# Tuning an antibody Fv against a bacterial glutaredoxin domain-containing protein

The starting design was an antibody Fv seated mainly on the C-terminal helix of its target, a bacterial glutaredoxin domain-containing protein.

Target: MFKKDPSRRARPAASHAEAAQHVAQGGVAIYWRPGCPFCSMLERGLAEDADRATWTNIWEDRDAQAFVESLNDGNATVPTVVTRDEHFVAASREQVALTRALIANSTAAR

Starting design: VH: QVQLVQSGAEVKKPGASVKVSCKASGYTFKVYAINWMRQAPGQGLEWMGWILHYEGDIKYADKFQGRVTFTLDTSISTAYMELSRLRSDDTAVYYCARLQGSPPAFAYWGQGTLVTVSS VL: DVVMTQSPLSLPVTLGQPASISCRSSQSLLQSNGENYLHWYLQKPGQSPQLLIYKASKRFSGVPDRFSGSGSGTDFTLKISRVEAEDVGVYYCMQYGEEPNTFGQGTKLEIK

The two are predicted to dock like this:
Amino acid sequence: MFKKDPSRRARPAASHAEAAQHVAQGGVAIYWRPGCPFCSMLERGLAEDADRATWTNIWEDRDAQAFVESLNDGNATVPTVVTRDEHFVAASREQVALTRALIANSTAAR
Amino acid sequence: QVQLVQSGAEVKKPGASVKVSCKASGYTFKVYAINWMRQAPGQGLEWMGWILHYEGDIKYADKFQGRVTFTLDTSISTAYMELSRLRSDDTAVYYCARLQGSPPAFAYWGQGTLVTVSS
Amino acid sequence: DVVMTQSPLSLPVTLGQPASISCRSSQSLLQSNGENYLHWYLQKPGQSPQLLIYKASKRFSGVPDRFSGSGSGTDFTLKISRVEAEDVGVYYCMQYGEEPNTFGQGTKLEIK
Repeated sequence: MFKKDPSRRARPAASHAEAAQHVAQGGVAIYWRPGCPFCSMLERGLAEDADRATWTNIWEDRDAQAFVESLNDGNATVPTVVTRDEHFVAASREQVALTRALIANSTAAR
Repeated sequence: QVQLVQSGAEVKKPGASVKVSCKASGYTFKVYAINWMRQAPGQGLEWMGWILHYEGDIKYADKFQGRVTFTLDTSISTAYMELSRLRSDDTAVYYCARLQGSPPAFAYWGQGTLVTVSS
Repeated sequence: DVVMTQSPLSLPVTLGQPASISCRSSQSLLQSNGENYLHWYLQKPGQSPQLLIYKASKRFSGVPDRFSGSGSGTDFTLKISRVEAEDVGVYYCMQYGEEPNTFGQGTKLEIK
């Protein structure tokens, strides 16, 4: 499990259950894995706003991995951003901006 | 129902500027970026860049850097594209389109605005 | 800039027959996340482009199942199993993996 980048980000890790509850409250949940270049790009692009989303490492939470696979046609593709209304894989600067806008307009405290 | 409605056709002389509007409805305007594309007569589509409400969320394609300006008026859910120092080869139909998260593509387009640049 | 090259540029087809359009990119569109950010659009005469296929193979909502997409990396194909009159227009492939996002030249499909 812990390989090239086993450490979590500086923020507290969320379980899938915690991420799901945050989304139900109108928040933004982010599913990621260590060593993921697009995950790093998303975190850097969000900067301080990253702390307002939940972050769930799919390599450490089997329910999270199964959930992401259910969203992405059976693939554990990350980073996957989830809100009450939609989900998508973030892979461009514009999608990073979309994620930040979703966080800024979210109703959940985080 | 997401809709993007653009301003009417314009005729301009070389060296002038044009400002095309794109009024959005049916969604939370501040969340989803507006992309701009153009299509010269008989040609394919060309991406010009995108804008979102928040500071620093603007990208101009390098080809248009220095001539194009994107702005928003969030009070009326309207995006604007202004192209300056017009040349005859800027004659095109200009489109706004909305990026969305799922699918991660431009599924919603304005009807297009013909800009004709001629002497 | 990623150059998108379509072939053929003109595609006359008999009603009810299949059609196939090729799109080639100057660099791989296969992202490190395993996805190909390649989309297909149809621009019917006098209309704005409409999304048909996204991420190489996924049909957009409301698109008939006679349309299918395939390919990975640099070579992509759009297929229409049986061409109908409403399929007339210009088909564009587009890459969304790198800015500037770029389109192919278009393939004009017409009934002969």

Numbering is sequential along each chain. The heavy-chain loops followed the target helix from Arg93 to Asn105 and reached strand residue Glu86. The light-chain loops met target Ala91, Ser92 and Glu94 at the start of that helix, along with Phe38, Asp73 and Thr77. All structures and binding outcomes here were computed, and none was measured.

## 1. Heavy-chain K30R

Per the model, K30R moved binding neither up nor down relative to the reference (the best design so far, initially the start). The lysine had only grazed target Ala101, whereas arginine lay against target Asn105 and hydrogen-bonded to it. The added bond brought no clear benefit, so the change was dropped.

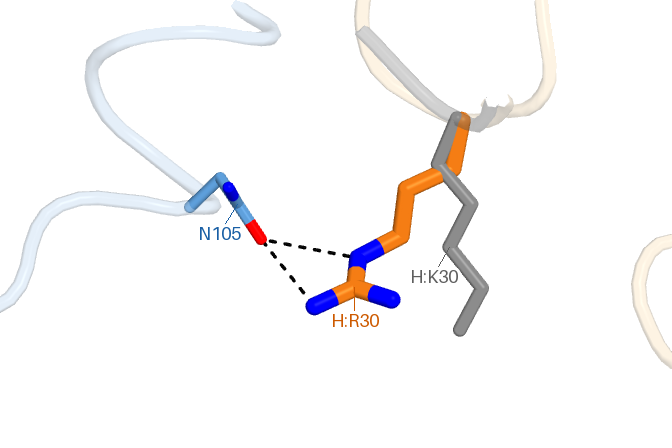
Heavy-chain K30R, with the old side chain in gray, the new one in orange and target Asn105 in blue. Throughout, dashed lines are the polar contacts of just the one model drawn; the description keeps to bonds found in a majority of the models.

## 2. Light-chain E35R and Y96R

E35R with Y96R was predicted to be very harmful to binding. Light-chain Glu35 had only brushed target Thr77 and Val89, but Tyr96 had hydrogen-bonded to target Ser92 and Glu94. The variant could not be placed reliably. Losing the tyrosine seemed the likelier cause, though neither change was tested alone.

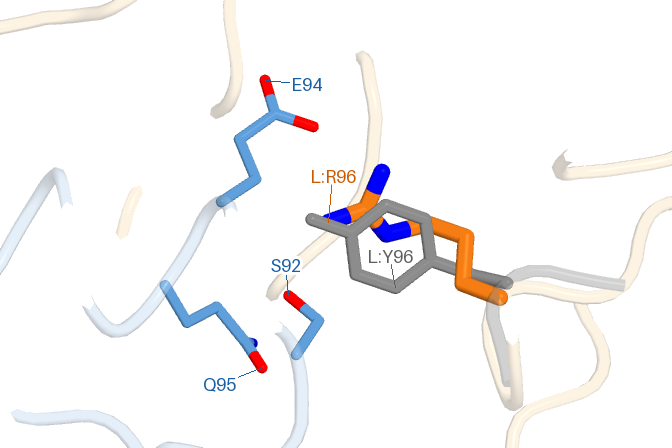
Light-chain Y96R overlaid on the reference pose, with target Ser92, Glu94 and Gln95.

## 3. Heavy-chain Y54F and light-chain Y96P

Modeling suggested that with Y54F and Y96P the Fv lost much of its affinity. Heavy-chain Phe54 still rested on target Ala101 and Ala104 but lacked the hydroxyl for bonding to Asn105. Light-chain Pro96 made no lasting contact, giving up the bonds to target Ser92 and Glu94. Proline may also have distorted the loop.

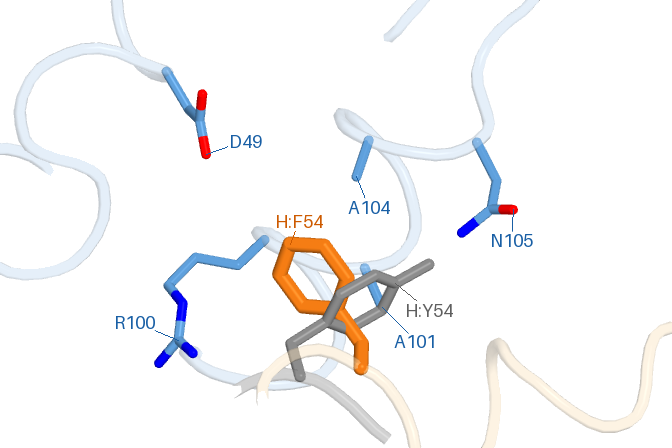
Heavy-chain Y54F near target Arg100, Ala101, Ala104 and Asn105.

## 4. Heavy-chain Y54D and light-chain E99K

After Y54D and E99K, computed binding fell steeply. Heavy-chain Tyr54 had covered target Ala101 and Ala104, while light-chain Glu99 had skimmed target Arg93. No trustworthy pose emerged. A carboxylate beside the alanines or a lysine near the arginine could each have been unfavorable.

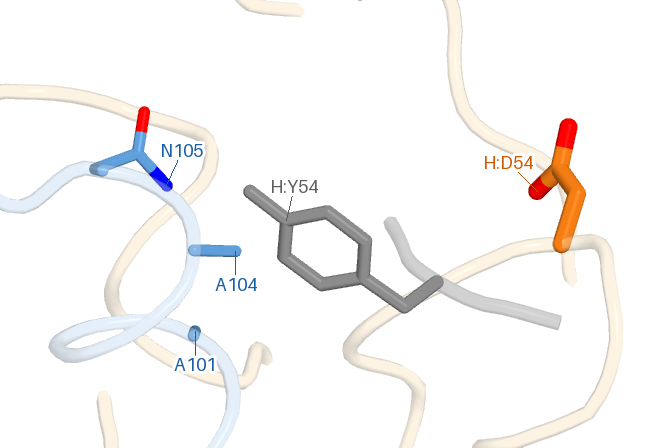
Heavy-chain Y54D overlaid on the reference pose, with target Ala101, Ala104 and Asn105.

## 5. Heavy-chain S102A

For predicted binding, S102A was harmful. This CDR-H3 serine had lightly touched target Glu86, His87 and Phe88, and alanine settled against Phe88. Closer packing did not explain the loss, although the serine hydroxyl may have mattered to the loop.

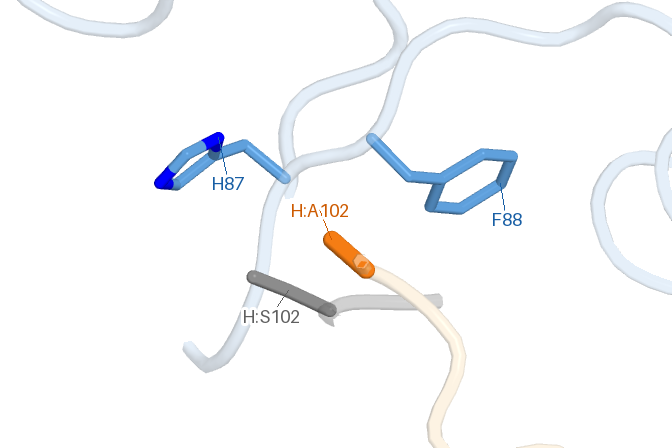
Heavy-chain S102A beside target His87 and Phe88.

## 6. Heavy-chain D57S and S102Y

With D57S and S102Y, the modeled Fv lost a great deal of affinity. The first change removed a salt bridge to target Arg100, and the second put a large ring where serine had just reached the target strand around Phe88. Either could explain why no dependable pose was found.

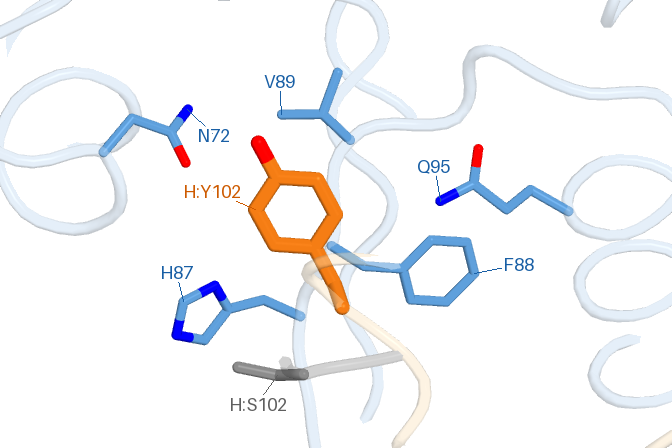
Heavy-chain S102Y overlaid on the reference pose, near target His87, Phe88 and Val89.

## 7. Light-chain Y37R and E99Y

Per the model, binding after Y37R and E99Y stayed about level. Light-chain Arg37 kept the tyrosine's contact with target Ala91, bonded to its backbone and reached Ser92. Light-chain Tyr99 leaned on target Glu94, where glutamate had grazed Arg93.

Elsewhere, hydrogen bonds formed to target Glu86 and Ala91, but heavy-chain Ala33 and Asn35 lost hold of target Glu94. Gains and losses apparently canceled, and the reference stood.

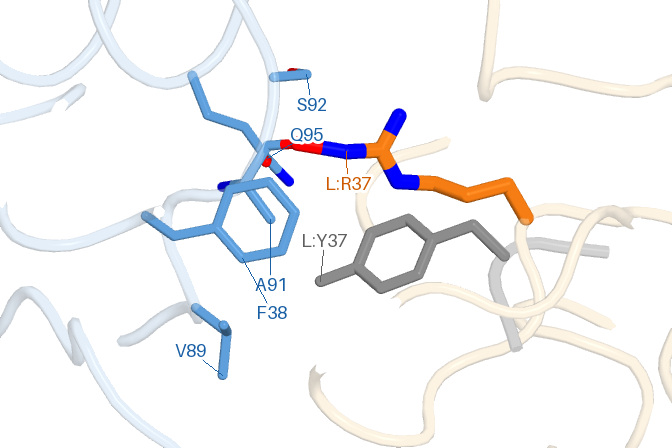
Light-chain Y37R near target Phe38, Ala91 and Ser92.

## 8. Heavy-chain D57W

D57W alone was severely damaging to predicted binding. A bulky, neutral indole replaced the carboxylate that had paired with target Arg100, and the complex could no longer be modeled with confidence. This suggested that the position needed its charge, its small size or both.

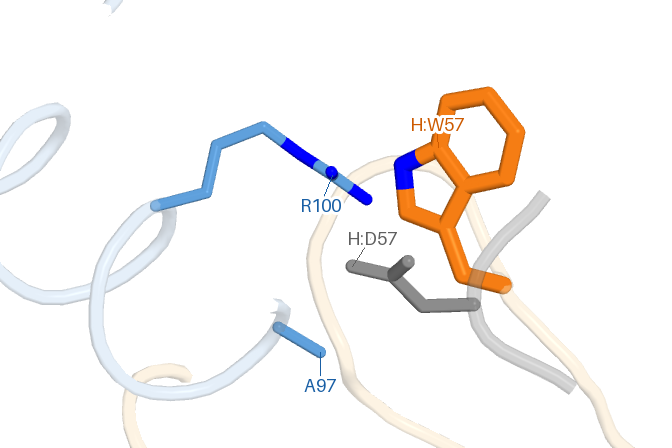
Heavy-chain D57W overlaid on the reference pose, with target Ala97 and Arg100.

## 9. Heavy-chain D57Y and light-chain Y96W

Modeling indicated a large loss of affinity upon D57Y and Y96W. The pair removed both the acid facing target Arg100 and the tyrosine bonded to target Ser92 and Glu94. Tryptophan is aromatic too, but larger and without a hydroxyl. The pose was uncertain, and the two effects could not be separated.

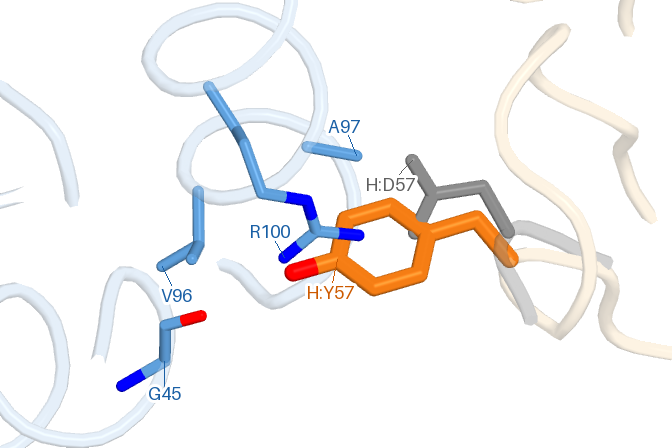
Heavy-chain D57Y overlaid on the reference pose, near target Val96, Ala97 and Arg100.

## 10. Heavy-chain Y32F and D57F

Computed binding after Y32F and D57F dropped far below the reference. Heavy-chain Tyr32 had rested against target Leu98 and hydrogen-bonded to Glu86. Phenylalanines could supply neither that bond nor the salt bridge to target Arg100, which plausibly explained the lack of a reliable pose.

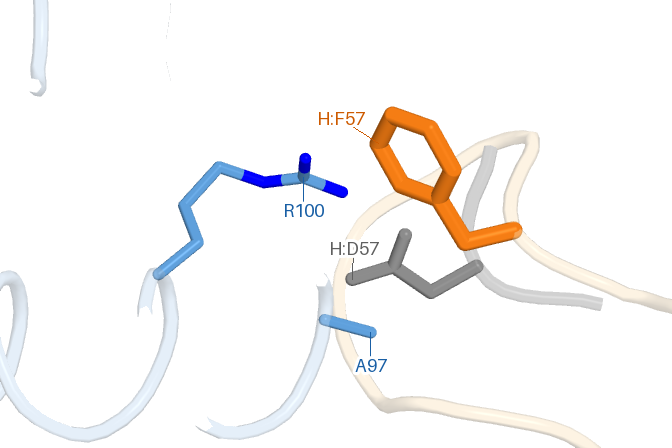
Heavy-chain D57F overlaid on the reference pose, with target Ala97 and Arg100.

## 11. Heavy-chain Q100I and G101W

Q100I with G101W was strongly detrimental to modeled binding. Heavy-chain Gln100 had made no consistent contact, and Gly101 had just brushed target Glu86, Phe88 and Leu98. The variant had no convincing placement. Tryptophan may not have fitted, or CDR-H3 may have needed glycine's flexibility.

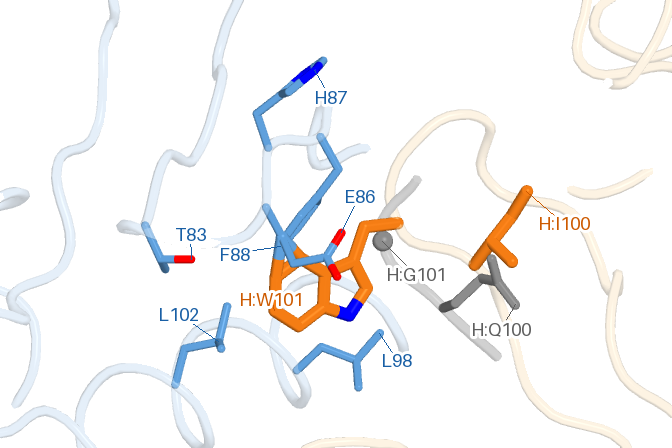
Heavy-chain G101W and Q100I near target Glu86, Phe88, Leu98 and Leu102.

## 12. Heavy-chain L52K

Upon L52K, the Fv was predicted to lose affinity sharply. Leucine had sat against target Ala97, on a nonpolar stretch of the helix, and lysine gave no credible pose. The cost of burying a charge there was a likely reason.

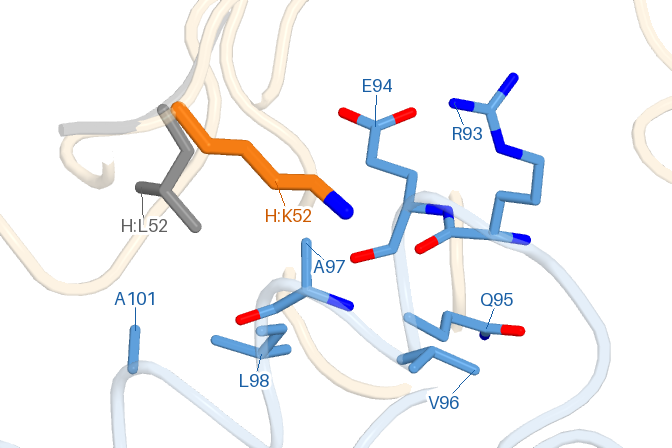
Heavy-chain L52K overlaid on the reference pose, near target Ala97, Leu98 and Ala101.

## 13. Heavy-chain T28N and Y54H

Per the model, binding moved upward after T28N and Y54H, and this variant became the reference. Heavy-chain Asn28 grazed target Asn105, whereas threonine had made no stable contact. Heavy-chain His54 lay against target Arg100 and Ala101, giving up tyrosine's contact with Ala104 and its bond to Asn105. The smaller ring may have suited the helix better, but neither change could be credited separately.

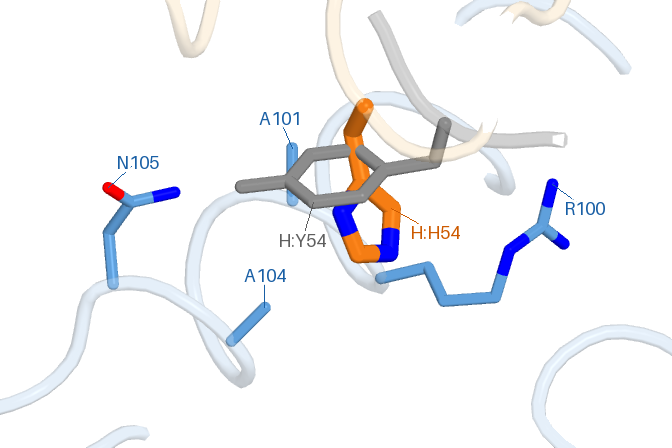
Heavy-chain Y54H with target Arg100, Ala101, Ala104 and Asn105.

## 14. Heavy-chain L52D

On the new reference, L52D was very harmful to predicted binding. With aspartate replacing the leucine against target Ala97, the Fv could not be positioned reliably. Both charges had now fared badly here, which pointed to a site intolerant of either sign.

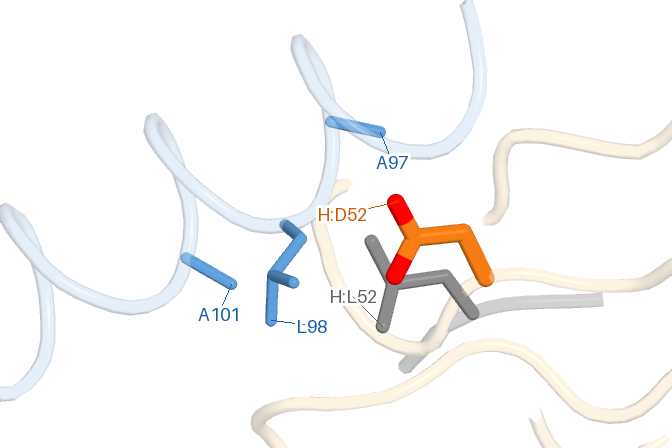
Heavy-chain L52D overlaid on the reference pose, with target Ala97, Leu98 and Ala101.

## 15. Heavy-chain L52A

Modeling suggested that the Fv gained affinity upon L52A, which was carried forward. Alanine scarcely reached target Ala97, where leucine had pressed against it, and heavy-chain Ser102 lost its packing against target Phe88. The contacts therefore did not explain the gain. Perhaps a small, uncharged side chain let its neighbors settle more comfortably.

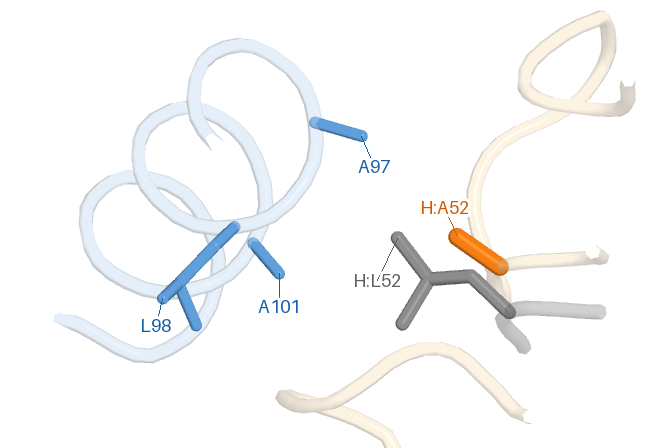
Heavy-chain L52A with target Ala97, Leu98 and Ala101.

## 16. Heavy-chain L99F

After L99F, computed binding was essentially unmoved. Phenylalanine kept leucine's contact with target Glu94 and added Gln95, while the backbone of heavy-chain Gly101 and Ser102 bonded to target Glu86. However, light-chain Gln31 and Tyr37 came away from target Phe38 and Ala91, respectively. It looked like an even trade, and leucine stayed.

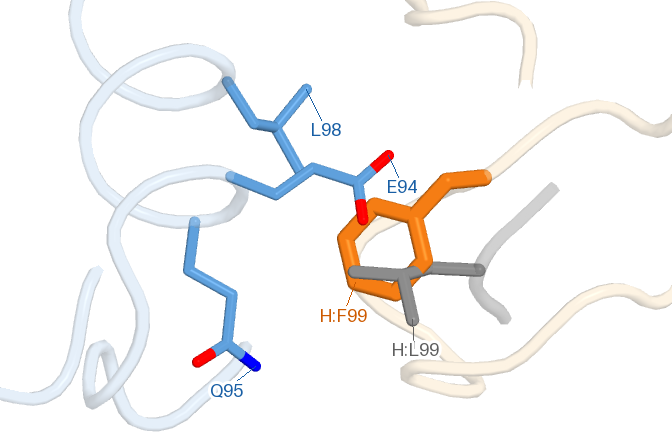
Heavy-chain L99F with target Glu94, Gln95 and Leu98.

## The resulting design and what the target favored

The best design carried heavy-chain T28N, L52A and Y54H. It was predicted to bind far better than the start, with a confidently modeled interface.

Final design: VH: QVQLVQSGAEVKKPGASVKVSCKASGYNFKVYAINWMRQAPGQGLEWMGWIAHHEGDIKYADKFQGRVTFTLDTSISTAYMELSRLRSDDTAVYYCARLQGSPPAFAYWGQGTLVTVSS VL: DVVMTQSPLSLPVTLGQPASISCRSSQSLLQSNGENYLHWYLQKPGQSPQLLIYKASKRFSGVPDRFSGSGSGTDFTLKISRVEAEDVGVYYCMQYGEEPNTFGQGTKLEIK

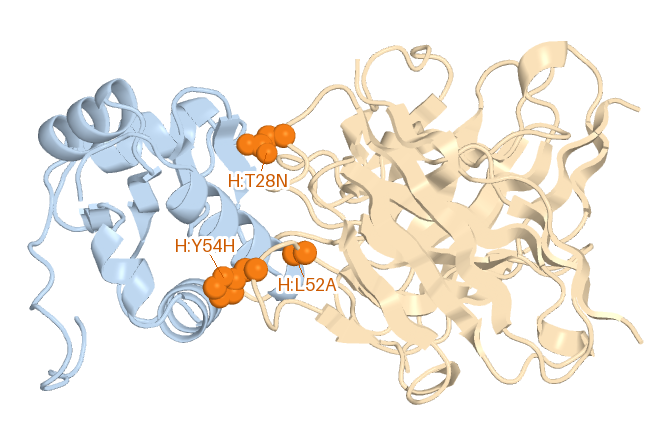
The whole final complex, with the target in pale blue, the Fv in pale orange and the side chains changed from the start as orange spheres.

The predictions favored a binder built around target Glu94, with hydrogen bonds from heavy-chain Asn35 and light-chain Tyr96 and packing from heavy-chain Ala33, Trp50 and Leu99. They also favored a small acid at heavy-chain 57, facing target Arg100. Every variant replacing that aspartate or light-chain Tyr96 fared far worse, although only D57W was tested alone.

Around this core, heavy-chain Tyr32 bonded to target Glu86, heavy-chain Val31 covered target Leu102, and light-chain Lys58 paired with target Asp73. Light-chain Gln31, Asn33 and Tyr37 lined the target patch formed by Phe38, Thr77 and Ala91.

Opposite target Ala97 and Ala101, the models preferred a small nonpolar residue at heavy-chain 52 and histidine at 54, the latter introduced together with Asn28. They argued against charge at heavy-chain 52, against alanine at 102 and, less certainly, against bulky rings at 101 and 102. Extra contacts alone were a poor guide, since several variants added hydrogen bonds without improving predicted binding.